# A nanobody against a stress-response A/B barrel protein

The target, a stress-response A/B barrel domain-containing protein, offered this nanobody a mostly helical surface. At one end lay the acidic Glu77, in the middle a patch of small nonpolar residues (Ala79, Val82, Ala83 and Ala86), and at the other end Arg89 and Pro90. The binder's CDR2 covered the first end, its CDR3 reached the other, and its framework touched the middle and the target's Arg20.

All structures and outcomes described here were computed, not measured. Residues are numbered sequentially along each chain, without an antibody numbering scheme. Every change was made in the binder.

Target sequence: MAPIERITMFKIPNDGDRERLLEQYKVLAKTAVKDGKPYIQSLAVGPIVSNPRAKGYTLAVKSTFATLDDMNYYDTECAAHVALKAVARPLCDPEDILTAYYESVL

Starting nanobody: QVKLEESGGGLVQAGGSLRLSCAASGRTFRISAMGWFRQTPGKERELVAAIVWKNGSAHYADSVKGRFTISRDNAKSTVYLQMNSLKPEDTAVYYCAAINARDLDLYWGPGTQVTVSS

In silico complex, binder last:
């Protein structure tokens, strides 16, 4: 099965709030493990360059997983991701988060 | 409706230990995770520790690693925080938190005071 690509974008207009979430993504990058081993193949996070097509989104995250099972583990069982969700929840409502994942065809 | 009730806070000397408990009760939702935050006056609540409900995996803030241990009892819908080697800097109101599996909603307990005297 091809790797799973995941994109998450946040509408977080406050600069301080974005920086707090960015710092937690740095923690996640260092601490996310499955069976004691790193399993996220790549992770890129950054503020969105403001533009009319951004639709109010201000932070973008791209991650790569070897399998759908690894992505599902990230979503529901990864303690580092749970910690990140707890930090993120007060900063934006669920409606302000877009998440998509897919197998790349190229 | 989920109710979270903390217990186990109090006054303790530096170097001492406390164990916090938080029981979830009321109308059930599926717990995804539970954890502990703490807050000192004039500062925002900060994450202390979190535990994934399904598999017991834990995450800790750097400031408490090696001193605090989070655990859970699935049958009692209860999360625990064992706090060892306490420092005056650990003085705060500690809040139990729970995450709903379906929607990322974060639920809070009323908080319990922990005071560490030198």
């Amino acid at each position: 099965m091809a790797p799973i690509e995941r994109i998450t974008m946040f509408k977080i207009p406050n600069d301080g709030d974005r920086e707090r979430l960015l710092e937690q993504y740095k923690v996640l990058a260092k601490t996310a493990v499955k069976d004691g081993k790193p399993y996220i193949q790549s992770l890129a996070v950054g503020p969105i360059v403001s533009n009319p097509r951004a639709k109010g989104y201000t932070l973008a995250v791209k991650s790569t997983f070897a399998t759908l099972d690894d992505m599902n583990y990230y979503d529901t069982e990864c303690a580092a991701h749970v910690a990140l969700k707890a930090v993120a929840r007060p900063l934006c409502d669920p409606e302000d988060i877009l998440t998509a994942y897919y197998e790349s065809v190229l | 409706q989920v109710k979270l009730e903390e217990s186990g806070g109090g006054l303790v000397q530096a170097g001492g230990s406390l164990r916090l408990s938080c029981a979830a009760s009321g109308r059930t939702f599926r717990i995804s995770a539970m954890g502990w935050f703490r807050q000192t006056p004039g500062k925002e609540r900060e994450l202390v520790a979190a535990i994934v409900w399904k598999n017991g995996s834990a995450h800790y803030a750097d400031s408490v690693k090696g001193r605090f241990t989070i655990s859970r009892d699935n049958a009692k819908s209860t999360v625990y925080l064992q706090m060892n080697s306490l420092k005056p800097e650990d003085t705060a109101v500690y809040y139990c938190a729970a995450i709903n599996a379906r929607d990322l909603d974060l639920y809070w307990g009323p908080g319990t005071q922990v005071t560490v005297s030198s």

## The surface around the target's Glu77

The first trial was Asn55Gly in CDR2, where the asparagine formed hydrogen bonds with the target's Glu77, including its backbone. Relative to the starting design, the change weakened the predicted interaction. No reliable pose emerged, so the explanation is tentative, but glycine probably removed a polar anchor and loosened the loop.

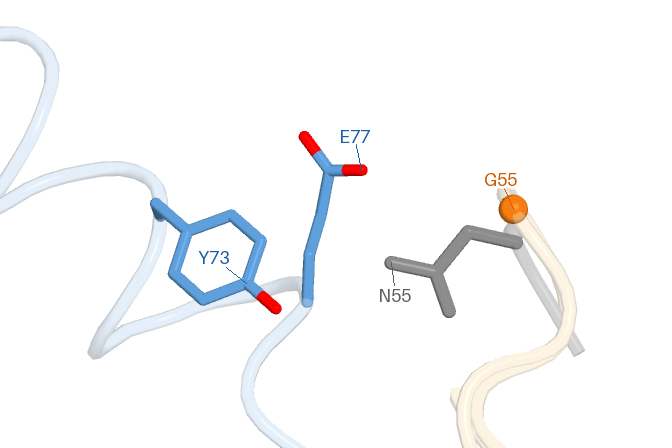
Asn55Gly beside the target's Tyr73 and Glu77, with the old side chain in gray, the new residue in orange and target residues in blue. Each close-up shows one of several predicted models, with close polar atoms joined by dashes; only those that persist from model to model count as bonds in the text.

Ala33Phe replaced a CDR1 alanine that rested against the target's Val82. After this change, the binder was expected to bind about as before, and it was not kept. The ring reached the target's Glu77 and Ala79 as well, but the pose shifted and the binder's Leu47 and Val52 lost contacts on the nonpolar patch. Gains and losses apparently cancelled.

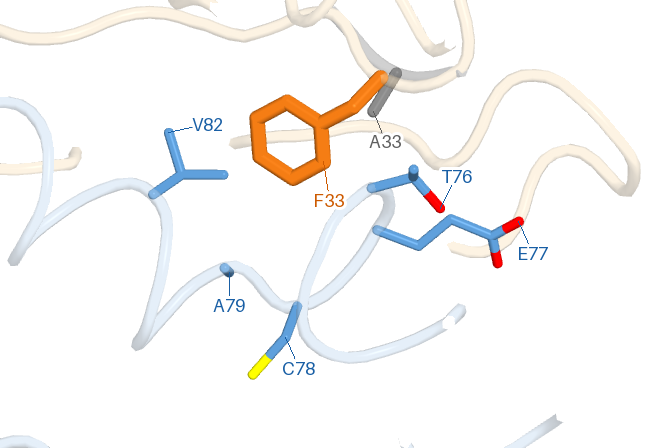
Ala33Phe near the target's Glu77, Ala79 and Val82, with the old binder superimposed on the new pose.

## CDR3 and the surface around the target's Arg89

Next came Ser57Asn + Leu106Ile. Ser57 in CDR2 only grazed the target's Tyr73, Glu77 and Ala79, while Leu106 in CDR3 lay against its Arg89 and Pro90. All told, the variant was predicted to bind much more strongly, and it became the running best. Asn57 still made little contact, and Ile106 traded Pro90 for Ala86. The binder's Ala101 gained contact with the target's Thr76 and a backbone hydrogen bond to Lys85, although the binder's Asp105 lost its salt bridge to Arg89. CDR3 may have settled more favorably, but neither change could be credited alone.

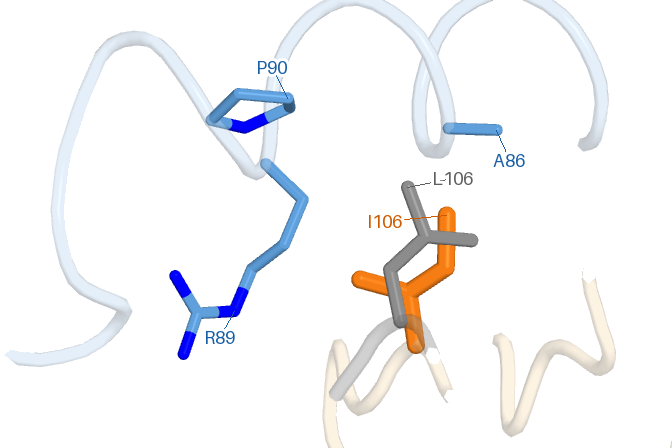
Leu106Ile with the target's Ala86, Arg89 and Pro90.

Ala33His + Ile106Phe enlarged two residues: Ala33, now just brushing the target's Val82, and Ile106, which touched its Ala86 and Arg89. The pair yielded a binder predicted to grip far less firmly than the running best. His33 hydrogen-bonded to the target's Glu77 backbone and Phe106 added Lys85, but the pose moved and the binder's Asn55 lost its own bond to that backbone. The added bulk may have displaced CDR2.

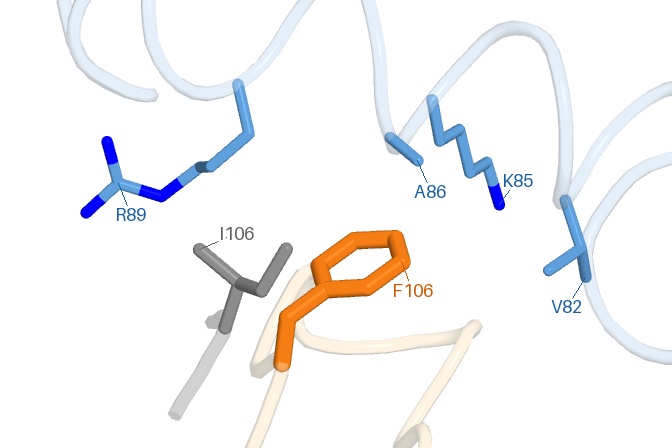
Ile106Phe with the target's Val82, Lys85, Ala86 and Arg89.

Leu104Phe changed a CDR3 residue that touched the target's Lys85 and Pro94 and made a backbone hydrogen bond to Arg89. Relative to the running best, it made the predicted interaction stronger and was carried forward. The ring kept those contacts and also packed against the target's Ala88, Arg89, Cys92, Asp93 and Ile97, while the binder's Asp105 regained its salt bridge. Phenylalanine probably filled a hollow that leucine had only partly occupied.

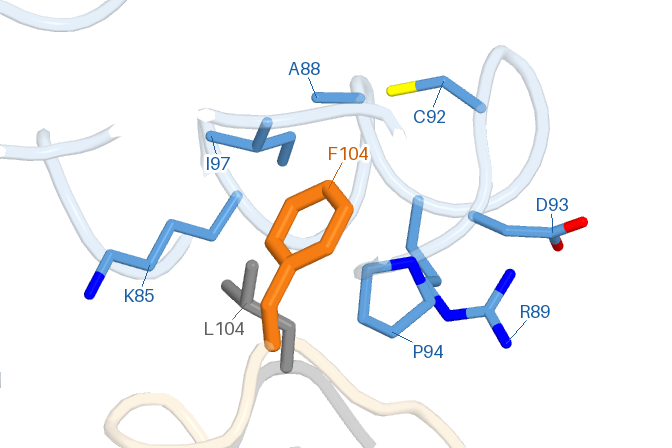
Leu104Phe among the target's Lys85, Ala88, Arg89, Cys92, Asp93, Pro94 and Ile97.

Asp105Ala + Ile106Leu altered both that salt-bridging aspartate and the isoleucine lying on the target's Ala86 and Arg89. Afterward, the binder was predicted to bind more loosely. Ala105 had no lasting contact, and Leu106 shifted from Ala86 to Pro90. The missing charge was a plausible cause, though this pair could not establish it.

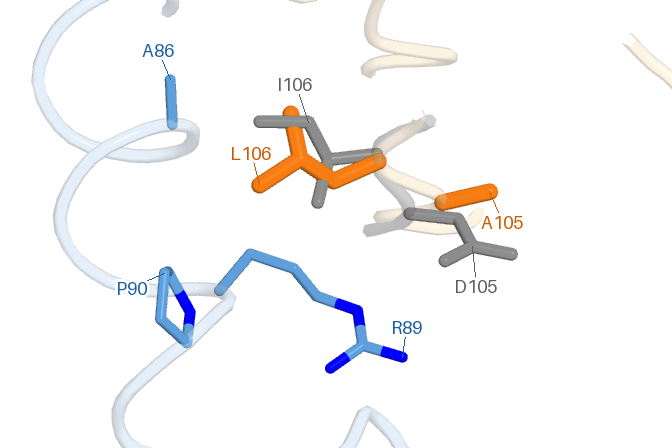
Asp105Ala + Ile106Leu near the target's Ala86, Arg89 and Pro90.

The following trial made Asp105Ala alone, again replacing the partner of the target's Arg89. All told, this variant was predicted to bind more weakly. Alanine scarcely reached the arginine, and the binder's Ala101 and Phe104 lost touch with the target's Thr76 and Cys92, respectively. The aspartate thus seemed both to complement a positive charge and to steady CDR3.

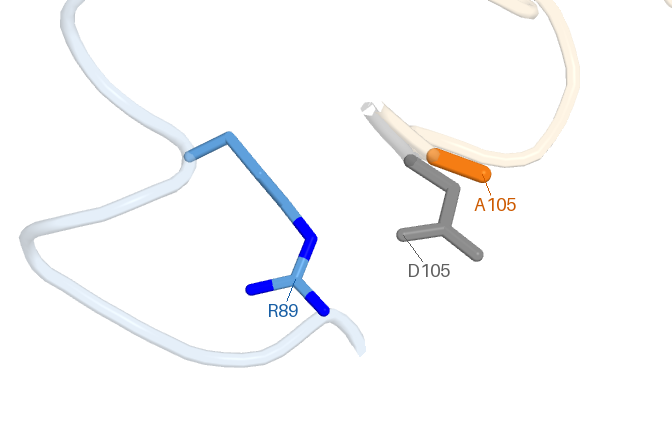
Asp105Ala opposite the target's Arg89.

## CDR2 and CDR3 on either side of the nonpolar patch

Lys54Arg + Asp105Ser involved two salt bridges: Lys54 in CDR2 packed against and paired with the target's Glu77, and Asp105 paired with its Arg89. The result was a binder expected to grip less firmly than the running best. Arg54 kept the bridge but not the packing, and Ser105 hardly met Arg89. Losing the aspartate could account for this, as it had with alanine, so the effect of Arg54 remained unclear.

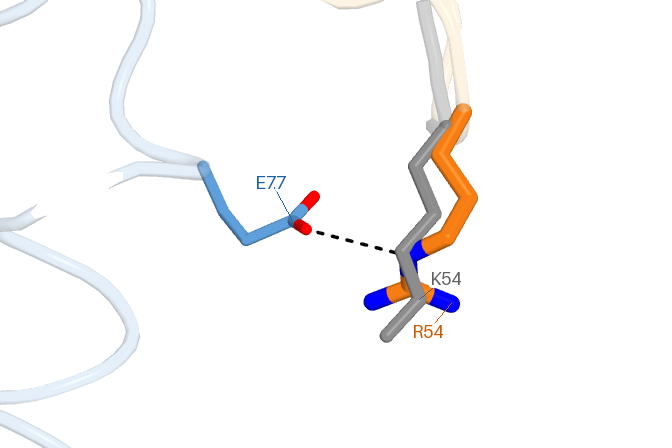
Lys54Arg facing the target's Glu77.

In His59Ile + Ala101Tyr, the original histidine lay across the target's Thr31, Ala79, Ala80 and Ala83, and the alanine touched Thr76 and bonded through its backbone to Lys85. Relative to the running best, the pair made the predicted interaction far weaker. Ile59 retained only Ala79 and Ala80. Tyr101 touched more of the target but lost the backbone bond, and the binder's Lys54 and Asn55 lost their polar links to Glu77. Poorer coverage at 59, crowding at 101, or both could have been responsible.

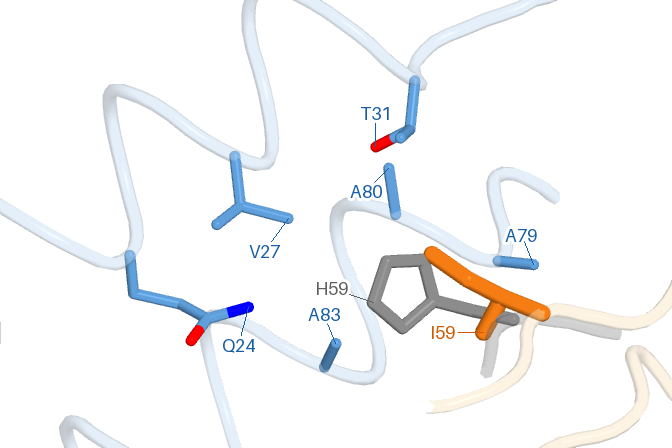
His59Ile near the target's Thr31, Ala79, Ala80 and Ala83.

Trp53Leu + Ile106Leu combined a CDR2 tryptophan that had no consistent target contact with the isoleucine on the target's Ala86 and Arg89. After these changes, the binder was predicted to bind more tightly, and it became the running best. Leu53 also stayed clear of the target, Leu106 returned to Arg89 and Pro90, and the binder's Asn57 gained a hydrogen bond to the target's Tyr73. An indirect adjustment of CDR2 is conceivable, but the contacts did not reveal which change mattered.

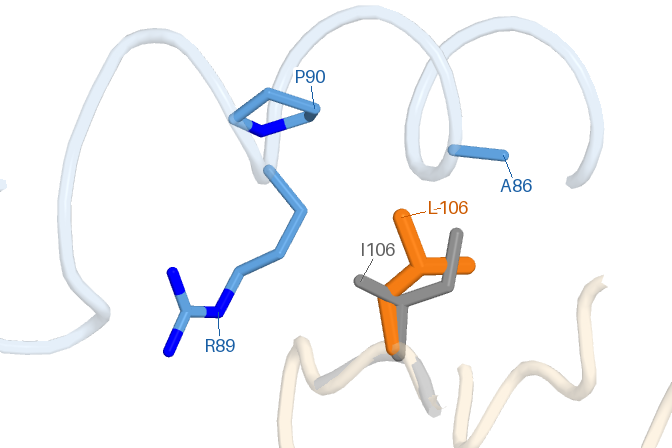
Ile106Leu with the target's Ala86, Arg89 and Pro90.

Asn57Val + Asp105Tyr replaced the residues bonded to the target's Tyr73 and Arg89, respectively. All told, the variant was predicted to bind more weakly. Val57 lay against the target's Ala79, and Tyr105 only skimmed Arg89. Modest nonpolar contact apparently could not replace a hydrogen bond and a salt bridge.

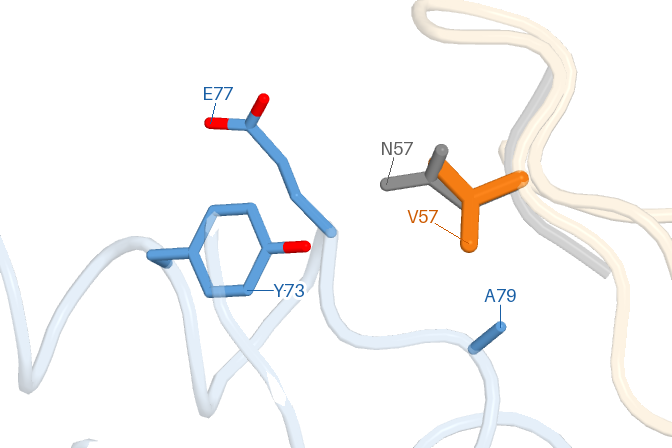
Asn57Val beside the target's Tyr73, Glu77 and Ala79.

## The hollow and ridge beside the target's Lys85

Phe104Arg exchanged the ring that spanned the hollow between the target's Lys85 and Ile97. It yielded a binder predicted to grip about as firmly as the running best, and was not adopted. Arginine kept the backbone bond and still touched Lys85 and Ile97, but it sat near the positive charges of the target's Arg6 and Lys85, and the binder's Asp105 lost its bridge. Its long side chain may have partly substituted for the ring, though the contacts did not explain such tolerance.

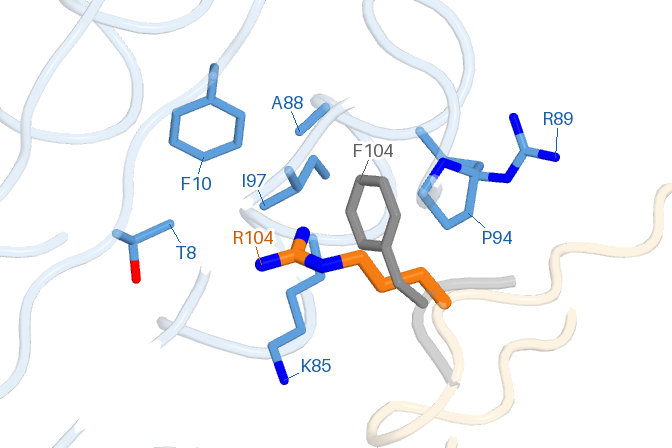
Phe104Arg near the target's Lys85, Ala88, Arg89, Pro94 and Ile97.

Asp105Asn + Leu106Lys changed the aspartate paired with the target's Arg89 and the leucine on its Arg89 and Pro90. Relative to the running best, the predicted interaction became much weaker. Asn105 made no stable contact. Lys106 hydrogen-bonded to the target's Ala86 backbone, but the binder's Ala101 lost its hold on Thr76 and Lys85. Removing a negative charge and adding a positive one probably suited this basic surface poorly.

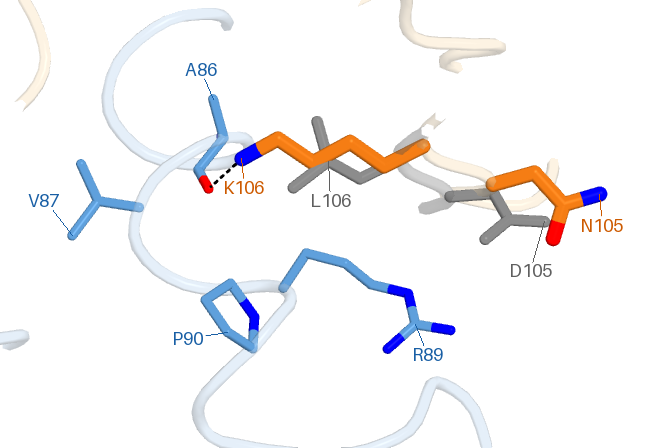
Asp105Asn + Leu106Lys with the target's Ala86, Val87, Arg89 and Pro90.

Phe104Leu + Leu106Glu replaced the ring in the hollow and the same leucine on the target's Arg89 and Pro90. After these changes, the binder was expected to bind more loosely. Leu104 kept its backbone bond but packed only against the target's Lys85. Glu106 touched Ala86 and Arg89 without forming a salt bridge, and the binder's Asp105 lost its own. This agreed with the earlier advantage of phenylalanine over leucine, leaving the glutamate's share uncertain.

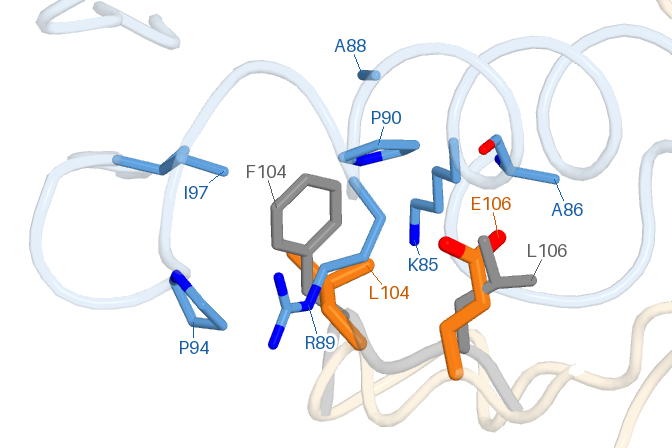
Phe104Leu + Leu106Glu with the target's Lys85, Ala86, Arg89, Pro90, Pro94 and Ile97.

## The target's surface from Asp75 to Ala83

Val52Asn altered a CDR2 valine nestled against the target's Glu77, Ala79 and Val82. All told, the variant was predicted to bind far more weakly, with no trustworthy pose to inspect. A polar amide would plausibly be costly to bury against alanine and valine, which offer no side-chain hydrogen bonds.

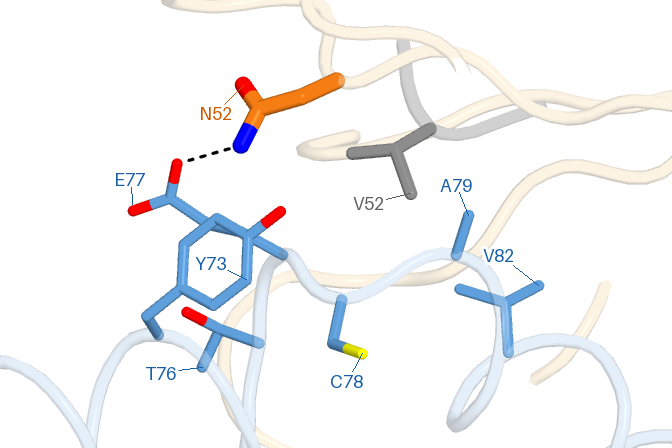
Val52Asn near the target's Glu77, Ala79 and Val82.

Arg102Lys + Asp103Thr changed two CDR3 residues that only lightly touched the target, at Thr76 and Pro94 respectively. The pair gave a binder expected to grip about as firmly as the running best, which stayed in place. Lys102 packed against Thr76 and formed a salt bridge with the target's Asp75, while Thr103 remained peripheral. Lost packing by the binder's Lys54 and Phe104 may have offset the new bridge.

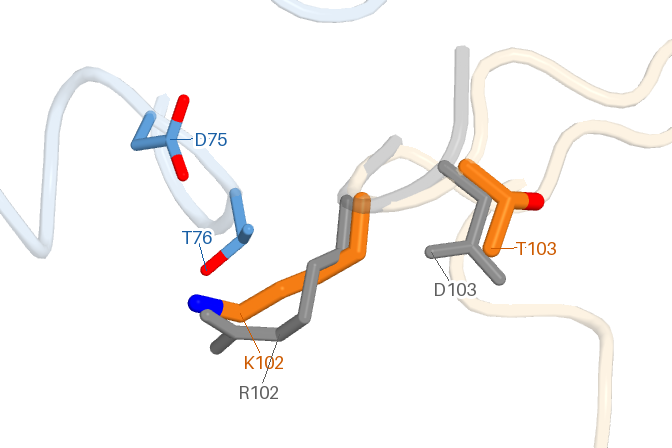
Arg102Lys + Asp103Thr with the target's Asp75 and Thr76.

Lys54His + His59Arg replaced the lysine paired with the target's Glu77 and the histidine spanning its Thr31, Ala79, Ala80 and Ala83. Relative to the running best, the pair made the predicted interaction far weaker. His54 scarcely touched Glu77, Arg59 kept the alanines but lost Thr31, and the binder's Asp105 lost its bridge. Histidine, shorter and mostly uncharged, was probably a poor substitute for lysine, but either change could have contributed.

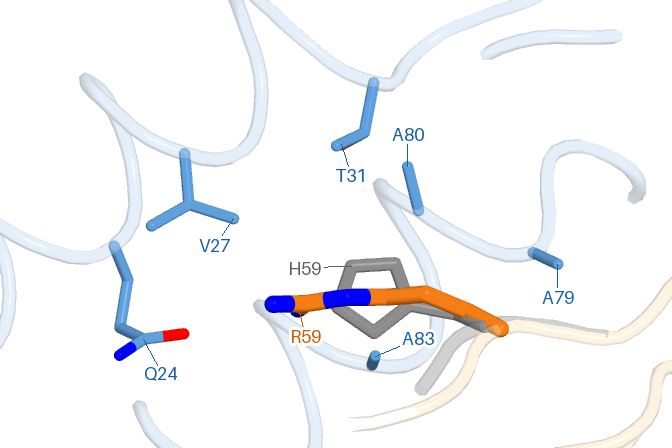
His59Arg near the target's Thr31, Ala79, Ala80 and Ala83.

Ala101Gly removed the methyl group from the residue that touched the target's Thr76 and bonded through its backbone to Lys85. After the change, the binder was predicted to bind more loosely. The hydrogen bond survived but the Thr76 contact did not, suggesting that even this small side chain helped, by packing or by restraining the loop.

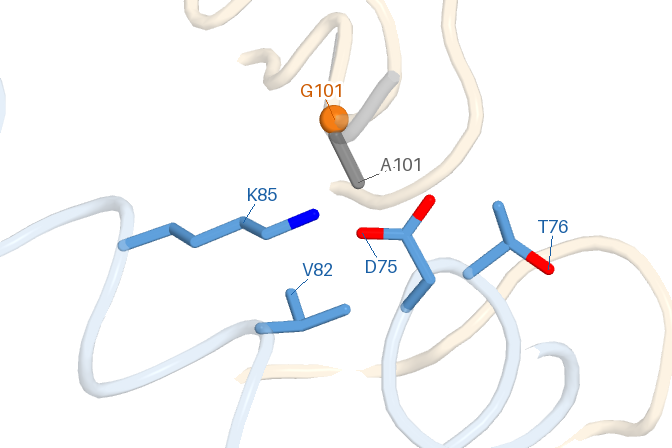
Ala101Gly near the target's Asp75, Thr76, Val82 and Lys85.

## The whole interface

The best design overall carried Trp53Leu + Ser57Asn + Leu104Phe, with position 106 back at its original leucine. It was predicted to bind far more strongly than the starting nanobody, and its interface was modelled with confidence.

Final nanobody: QVKLEESGGGLVQAGGSLRLSCAASGRTFRISAMGWFRQTPGKERELVAAIVLKNGNAHYADSVKGRFTISRDNAKSTVYLQMNSLKPEDTAVYYCAAINARDFDLYWGPGTQVTVSS

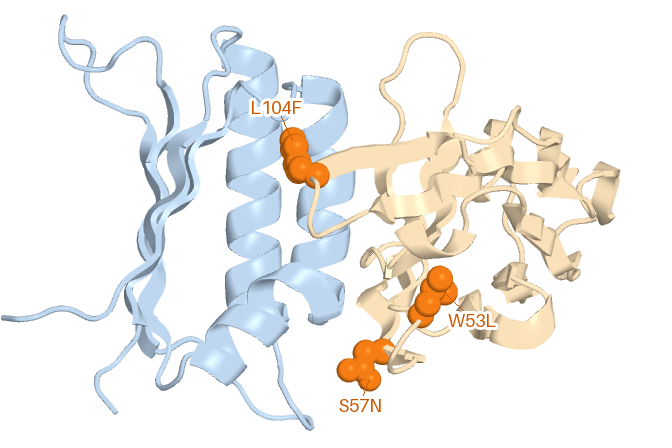
The final complex, with the target in pale blue, the binder in pale orange and the side chains that differ from the start as orange spheres.

In CDR2, the predictions favor a compact nonpolar residue at 52, against the target's Ala79 and Val82, and asparagine at 55 to bond to the Glu77 backbone. With less certainty, because they were changed only in pairs, they favor Lys54 opposite the target's Glu77, Asn57 toward its Tyr73 and His59 across its alanine patch.

In CDR3, they favor alanine at 101 against the target's Thr76, phenylalanine at 104 in the hollow between Lys85 and Ile97 (though arginine was tolerated), an acidic residue at 105 facing Arg89, and leucine or isoleucine at 106. They argue against glycine at 55 or 101, a polar residue at 52, and loss of the charge at 105, especially with a positive charge beside it. Extra bulk brought no predicted gain where it displaced existing contacts: this target favored filling its hollow while the polar links at both ends stayed in place.